# Nanobody mutations at a site on 7-cyano-7-deazaguanine synthase

A loop phenylalanine, grouped with other aromatic side chains, marks this site on 7-cyano-7-deazaguanine synthase from Flavobacteriales. The binder is a 119-residue nanobody (VHH). Every structure and binding outcome here is computed, not measured.

Target sequence: MKDYVLILASGGIDSTACIQFYKNLDFNIETLFIDYGQVSKYQELKAVKLITDFYNIKLRVIKINITKKEIGEITGRNAFFIFTALMSFYNDRGLIALGIHYGTSYYDCSTDFVNNVQKIIDKYSGETIKISAPFIKFNKKEIYEYCSLEKVPIHLCYSCELGKKQPCGQCLTCKDLELIYASTNK

Starting nanobody: QVQLQESGGGLVQAGGSLRLSCAASGTSSRIKSMGWYRQAPGKQREWVAGINSEGSTMYADFVKGRFTISRDNAKNTVFLQMNSLKPEDTAVYYCNRFPPSGYGIEIPWGKGTQVTVSS

The predicted pose of the binder on its target:
């Protein structure tokens, strides 16, 4: 029986790299997209559907109504994602995976955060459900290098935080990609 | 459980060559993409090169053109041919999966193999 992973998929490069990573490990993969009212939700969901079709893996969608729109850093977002995945985790054991990486200052992208949340999950699950973050020690350039090596379908991904059909050039994600392209073109 | 053993390091003069080997034991089904890494004293471990299961390769900017990663899938072995060595290449070299570790899914590092390049 294959090991199981539920991957928090946003339609972005980081979460798609995670899909490829667990595919390479021959995991039984399911993806979870959370619509929490983010401005980019329509473009993200479109991307995640194309990506999961490409990989031939199951996609679940959970919608949670939030009364105001948020752009950029949202307090508690990765904790919210992980516990939403836990509440919808139907297997008795396995991984909850996310594409967090080194190079942001956000607490919820740190190993300290993951250690703390894992302790809570262990009390609920009896230590059978583990958080996994294969790229947590990678910067954005290193994730892009992984994607290039493994032929990850980056062209299917959506990265703009403002929900534009074309990259806005203004959000943190668009700016990070511009820096990566500038460094790799030299 | 996967175990990694590096070999082939040594002392070499600048401009010289070394060939490193990495033997993996345990389950071969979990070693699709492999990488070489290095760590100089007082520095963080850094990625040097990667190779996927089909033989496609990628290199860090600082070693491109001087090093060649290759693999023998039948023997679960990965190699790093290092040419035109420089004193700044002095480090302990390690192999691991690419990515090597993250939270919750790790392969233990081997002891590494020392490469020392004298001027």
């Amino acid at each position: 029986m294959k090991d199981y992973v539920l991957i928090l998929a946003s339609g972005g490069i980081d979460s798609t790299a995670c899909i490829q990573f667990y595919k390479n490990l021959d995991f039984n993969i399911e993806t979870l997209f959370i619509d929490y009212g983010q401005v980019s939700k329509y473009q993200e969901l479109k991307a995640v559907k194309l990506i999961t079709d490409f990989y031939n893996i199951k996609l679940r969608v959970i919608k949670i109504n939030i009364t105001k729109k948020e752009i950029g850093e949202i307090t508690g977002r990765n904790a919210f994602f992980i516990f939403t995945a836990l509440m919808s985790f139907y297997n008795d054991r396995g991984l909850i995976a996310l594409g967090i990486h080194y190079g942001t200052s956000y607490y919820d992208c740190s190993t300290d955060f993951v250690n703390n949340v894992q302790k809570i999950i262990d009390k609920y699950s009896g230590e059978t459900i583990k958080i996994s973050a294969p790229f947590i020690k990678f910067n954005k350039k290193e994730i892009y290098e992984y994607c290039s090596l493994e032929k990850v379908p980056i062209h299917l991904c959506y990265s703009c935080e403002l929900g534009k059909k074309q990259p806005c050039g203004q959000c943190l994600t668009c700016k990070d990609l511009e820096l990566i392209y500038a460094s790799t073109n030299k | 459980q996967v175990q990694l053993q590096e070999s082939g390091g040594g002392l070499v003069q600048a401009g010289g060559s070394l060939r490193l080997s990495c033997a993996a034991s345990g389950t071969s089904s979990r070693i699709k993409s492999m990488g070489w890494y290095r760590q100089a004293p007082g520095k963080q471990r850094e990625w040097v090169a990667g190779i996927n299961s089909e033989g496609s390769t990628m290199y860090a900017d600082f070693v491109k053109g001087r090093f060649t990663i290759s693999r023998d899938n039948a023997k679960n072995t990965v190699f790093l041919q290092m040419n035109s060595l420089k004193p700044e290449d002095t480090a302990v070299y390690y192999c691991n999966r690419f990515p090597p570790s993250g939270y919750g899914i790790e392969i233990p590092w081997g002891k590494g193999t020392q490469v020392t390049v004298s001027s």

Numbering is sequential along each chain and follows no antibody scheme. The phenylalanine is target F138. The nanobody's CDR3 lies across it and its aromatic neighbours F21, F135 and Y146, while CDR1 and CDR2 reach the target helix bearing L149 and E150. Each candidate carries mutations made in the best nanobody so far, the incumbent, and is compared with it.

## 1. R97K

For binding to the target, R97K is predicted to be harmful. In CDR3, R97 packs against target F21, which the lysine only grazes. Framework W47 gains contact with target E145, but the incumbent stays. Lysine keeps the positive charge, so arginine's longer reach or flat guanidinium group may be what suits this aromatic neighbour.

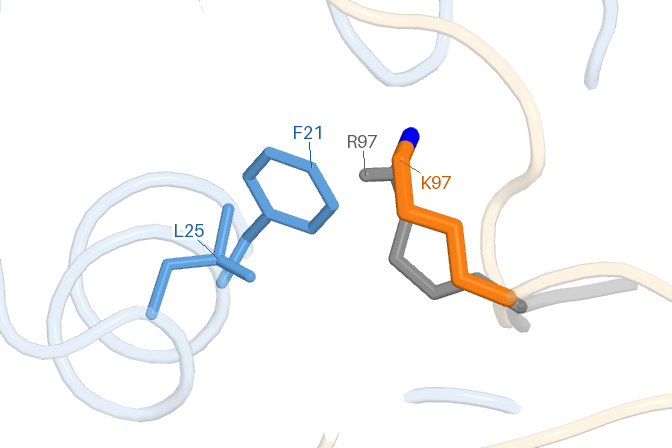
R97K beside target F21 and L25, with the old side chain gray, the new one orange and target residues blue. Each close-up shows one of several predicted models, with close polar atoms joined by dashes; the text counts only contacts that most of the models share.

## 2. I105V

Under I105V, predicted binding is essentially unaffected. The CDR3 isoleucine rests on target F21, Y22, L25 and F27. Valine, shorter by one carbon, keeps F21 and picks up P134 while leaving the others. Either branched hydrophobic side chain appears acceptable, and the mutation is not carried forward.

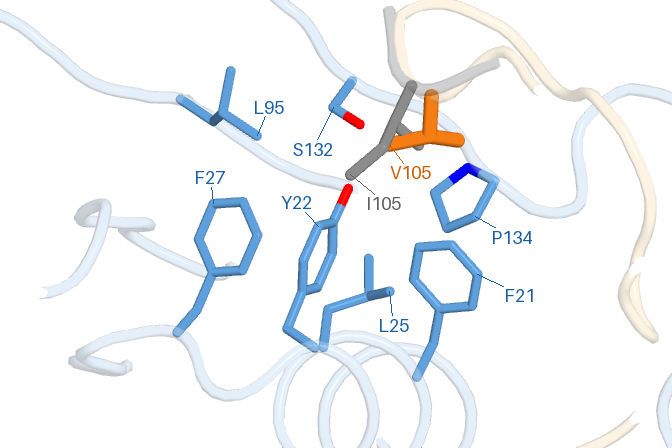
I105V with target F21, Y22, L25, F27 and P134.

## 3. S56G and F98M

The modelled interaction of the S56G/F98M variant gains strength over the incumbent. In CDR2, S56 brushes target L149 and K151, and glycine brushes only L149. In CDR3, F98 lies against target F138, Y146 and L149, and methionine retains Y146 and L149. Nanobody W47 also meets target E145.

A flexible methionine may settle against the helix more easily than a rigid ring, or glycine may relax CDR2, but neither mutation is tested alone. Both enter the new incumbent.

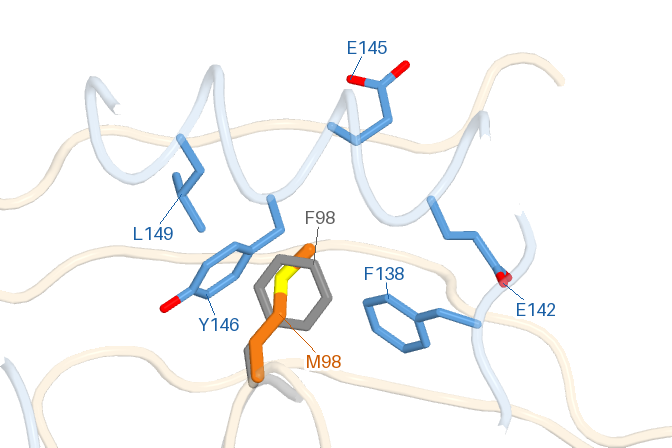
F98M with target F138, Y146 and L149.

## 4. S33Y

For the S33Y variant, predicted affinity falls sharply relative to the incumbent. The small CDR1 serine forms a hydrogen bond with target E150, whereas the tyrosine candidate has no reliable placement on the target. Tyrosine also has a hydroxyl, but carries it on a large ring that probably cannot fit here. Serine stays.

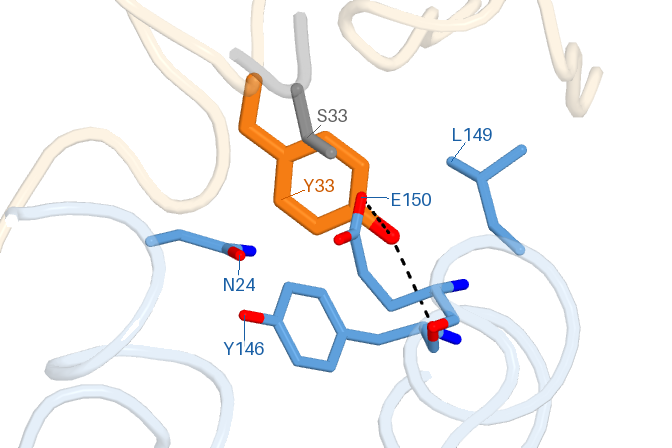
S33Y with target N24, Y146, L149 and E150.

## 5. R97F

The predicted call on R97F is that it reduces binding. Phenylalanine gives up arginine's contact with target F21 and finds no lasting partner. Elsewhere in CDR3, Y103 loses its packing with target A133, and I105 with L25. An aromatic neighbour is evidently no guarantee of ring stacking, and the incumbent keeps R97.

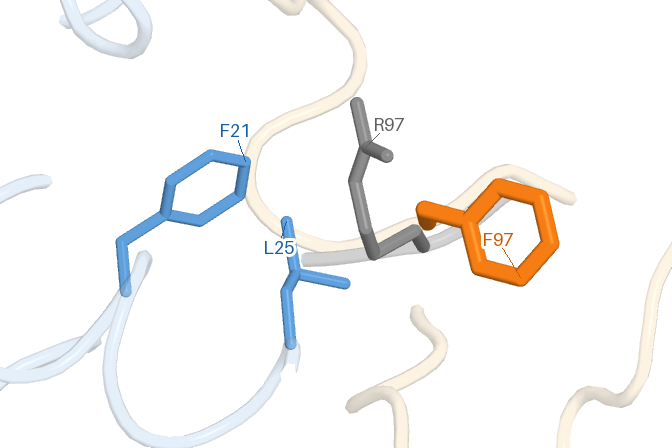
R97F beside target F21 and L25.

## 6. P99F

With P99F, binding to the target drops, per the model. The CDR3 proline nestles among target F21, P134, F135, F138 and Y146, and phenylalanine reaches all but P134.

Nearby nanobody residues shift. R97 leaves target F21 for L25 and the backbone of N24, I105 gains P134, P100 loses F138, and W47 loses E145. The larger ring seems to fit only at its neighbours' expense, and it is not kept.

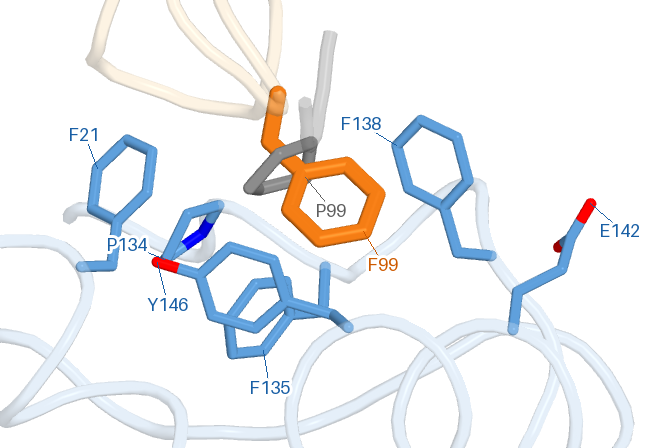
P99F among target F21, P134, F135, F138 and Y146.

## 7. P99V

For predicted binding, P99V is very harmful. Valine touches the same target residues as proline, so local contacts do not explain the loss. Farther along CDR3, Y103 loses packing with target T111 and N115 and its backbone hydrogen bond with A133. Proline restricts backbone rotation and may hold the loop in a shape that valine cannot maintain. The incumbent stands.

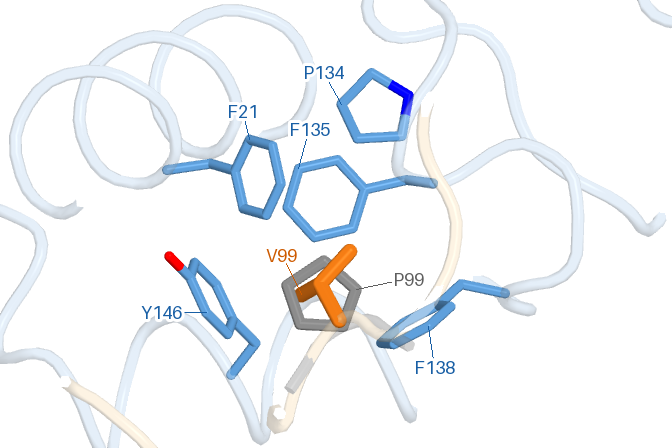
P99V among target F21, P134, F135, F138 and Y146.

## 8. I51L and Y103P

Under I51L and Y103P together, modelled binding is far worse. Position 51 in CDR2 only skims target L149 with either side chain. In CDR3, Y103 packs against target T111, V114, N115, I131 and A133, and makes hydrogen bonds with N115 and, through its backbone, with S132 and A133. Proline keeps only faint contact with I131, S132 and A133. Contact with target L25 also passes from nanobody I105 to R97.

Proline lacks a backbone NH and pairs poorly along a strand edge, making it the likelier cause, although the mutations are not separated. Neither is kept.

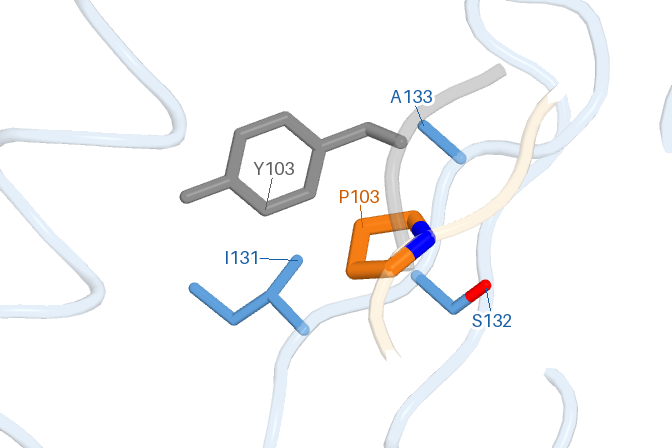
Y103P with target I131, S132 and A133, the old binder laid onto the new pose.

## 9. G50P

The predicted interaction of the G50P variant loses strength against the incumbent. In CDR2, proline turns glycine's slight contact with target L149 into full packing. However, nanobody M58 loses target S148, M98 loses Y146, and Y103 loses T111. The added ring may distort the backbone or nudge the helix away, so glycine remains.

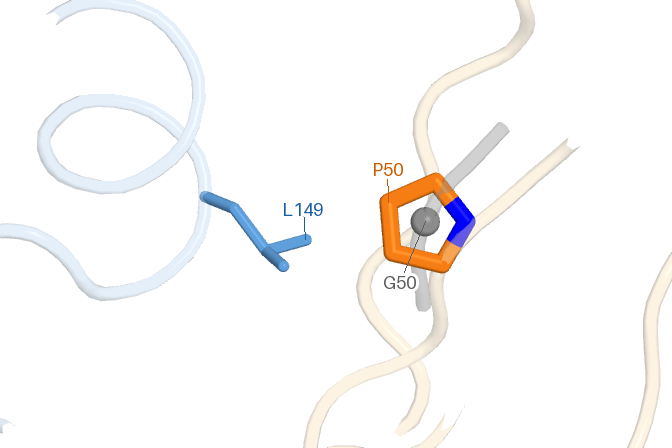
G50P beside target L149.

## 10. R97M

For the R97M variant, computed affinity falls relative to the incumbent. Methionine preserves the packing on target F21, and R30 in CDR1 gains a salt bridge with target D3 and contacts with L25. Meanwhile, nanobody W47 loses target E145, M58 loses S148, and Y103 loses its backbone bond with A133.

Touching F21 is therefore not enough. With lysine and phenylalanine also predicted worse, arginine's combination of length, charge and shape seems to matter, and it stays.

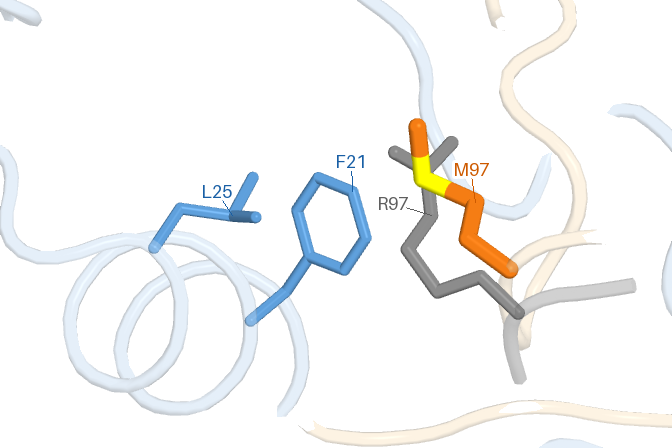
R97M beside target F21 and L25.

## 11. Y103I

The predicted call on Y103I is that it does little to binding. Isoleucine loses tyrosine's contacts with target N115 and I131, keeps T111, V114 and A133, and adds I136. The backbone hydrogen bonds with S132 and A133 persist, unlike in the proline candidate. Backbone pairing with hydrophobic cover thus appears to matter more than the phenol ring. The incumbent retains tyrosine.

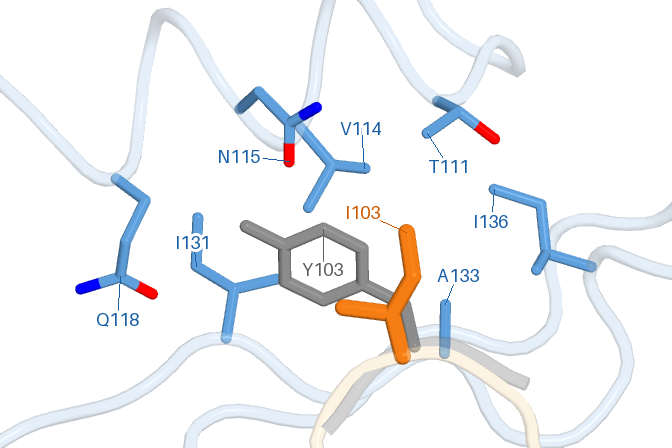
Y103I with target T111, V114, N115, I131, A133 and I136.

## 12. P99L

With P99L, binding drops steeply, per the model. Proline's seat in the target's aromatic cluster gives way to a complex too uncertain to read contacts from. Leucine is hydrophobic but, like valine, lacks the ring that constrains the backbone. It is not adopted.

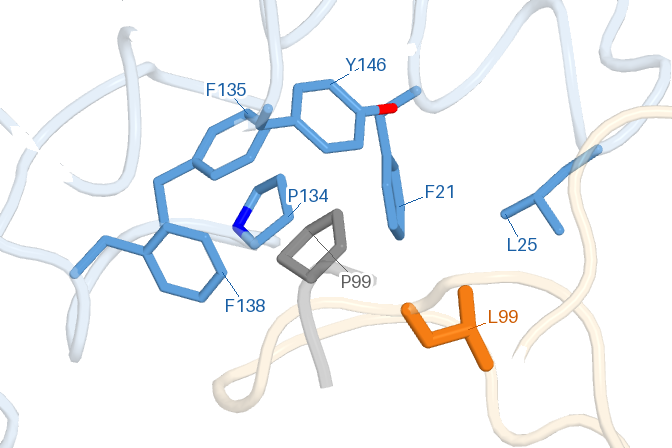
P99L with target F21, L25, P134, F135, F138 and Y146.

## 13. P99Y

For binding to the target, P99Y is predicted to be highly damaging. Tyrosine keeps target F138 and Y146 but loses F21, P134 and F135. Nanobody R97 and I105 shift as they do under P99F, while W47 loses target E145 and M58 loses S148. A polar hydroxyl in a hydrophobic pocket may add to the cost of bulk and lost rigidity. Proline remains.

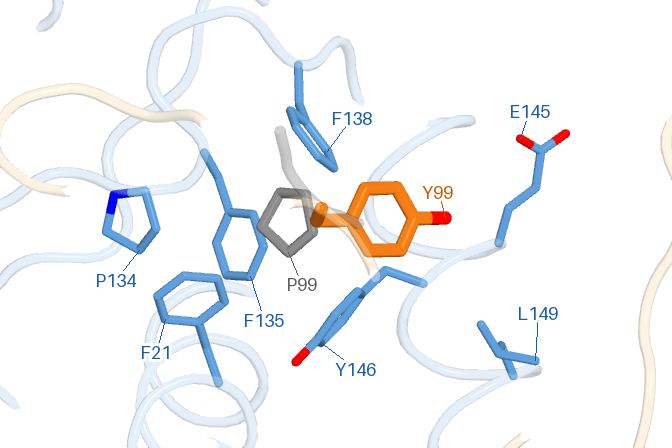
P99Y with target F21, P134, F135, F138 and Y146.

## 14. P99N

Under P99N, computed binding is much worse. Asparagine keeps target F21, F135 and F138 and forms a hydrogen bond with the backbone of P134, but loses Y146. Nanobody E54 gains a salt bridge with target K151, while P100 loses F138 and W47 loses E145. The new polar bonds apparently cannot repay the loss of a rigid, nonpolar residue, and the incumbent is unchanged.

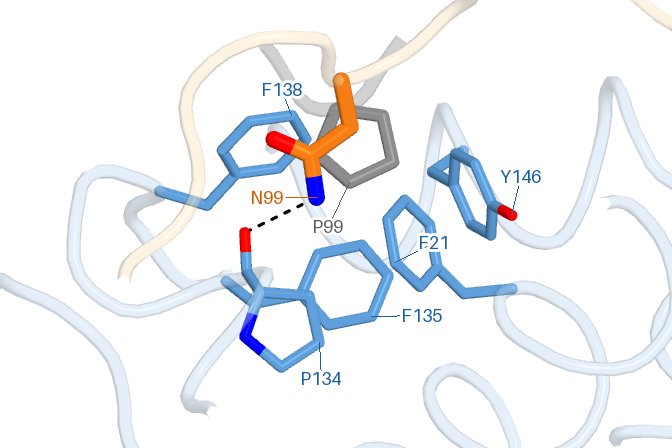
P99N among target F21, P134, F135, F138 and Y146.

## 15. I105V

The modelled interaction of the I105V variant, now built on S56G and F98M, gains strength over the incumbent. Here isoleucine contacts target Y22, L25, F27 and L95, whereas valine contacts F21, L25 and F27. Framework Y37 gains target F138, and S101 in CDR3 gains P134. On the other side of the balance, Y103 loses target T111, V114 and its hydrogen bond with N115, and framework D61 approaches the like-charged target E145.

The smaller side chain may let CDR3 reseat. Since the same mutation is neutral in candidate 2, any benefit seems to depend on the surrounding sequence. V105 joins the incumbent.

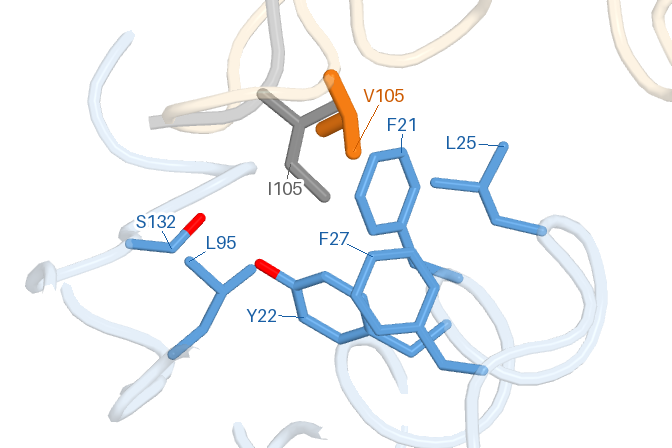
I105V with target F21, Y22, L25, F27 and L95.

## 16. M58V

For the M58V variant, predicted affinity rises relative to the incumbent. The CDR2 methionine lies along target E145, S148 and L149, and valine keeps E145 and L149. Losing a contact does not explain a gain, but valine favors strand conformations and has less flexibility to surrender on binding. It is carried forward.

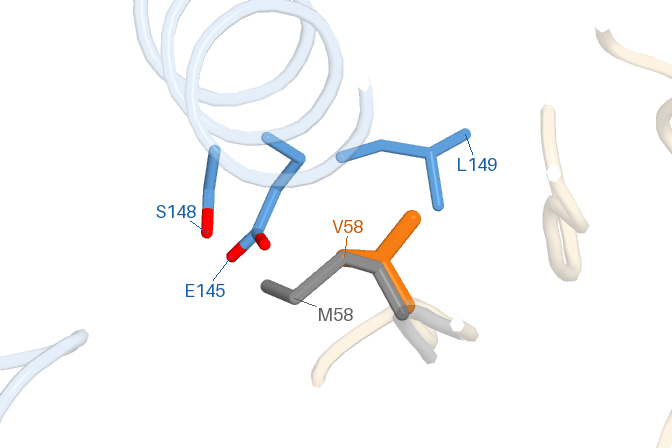
M58V beside target E145, S148 and L149.

## 17. P99L

The predicted call on P99L, in this updated background, is that it greatly reduces binding. Proline still contacts target F21, P134, F135, F138 and Y146, and the leucine candidate again yields no trustworthy complex. V58 and V105 do not appear to relax the need for proline, so the incumbent stays.

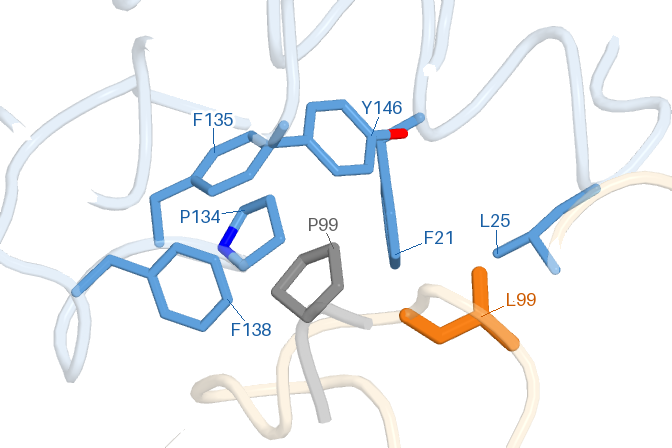
P99L with target F21, L25, P134, F135, F138 and Y146.

## The resulting design

Candidate 16 is the best overall, carrying S56G, M58V, F98M and I105V. It is predicted to bind far better than the starting nanobody, and its interface is modelled with confidence.

Final nanobody: QVQLQESGGGLVQAGGSLRLSCAASGTSSRIKSMGWYRQAPGKQREWVAGINSEGGTVYADFVKGRFTISRDNAKNTVFLQMNSLKPEDTAVYYCNRMPPSGYGVEIPWGKGTQVTVSS

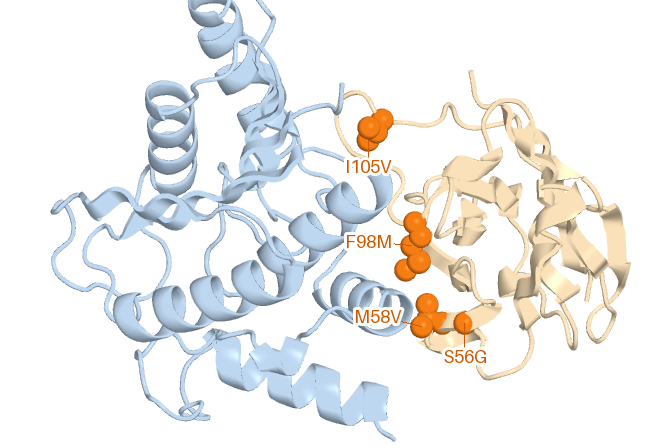
The final complex, with the target pale blue, the binder pale orange and side chains that differ from the start as orange spheres.

## What this target wants

The predictions favor a CDR3 built around P99, seated among target F21, P134, F135, F138 and Y146. Every replacement tried there, whether aliphatic, aromatic or polar, fares worse. Beside it, they favor arginine at 97 against target F21 and a compact hydrophobe at 105 against F21, L25 and F27. Position 103 accepts tyrosine or isoleucine, with its backbone bonding to target S132.

Along the target helix, the predictions favor small side chains: serine at 33 for the hydrogen bond with E150, glycine at 50, and valine at 58 against E145 and L149. M98 and G56 are supported only as a pair. Nanobody N52 bonds with the backbone of target L149 and D61 pairs with K141, though neither is varied.

The changes to avoid are bulk at 33, proline at 50 and probably at 103, and replacement of R97 or P99. In these models, a new contact is no assurance of stronger binding when others are lost elsewhere.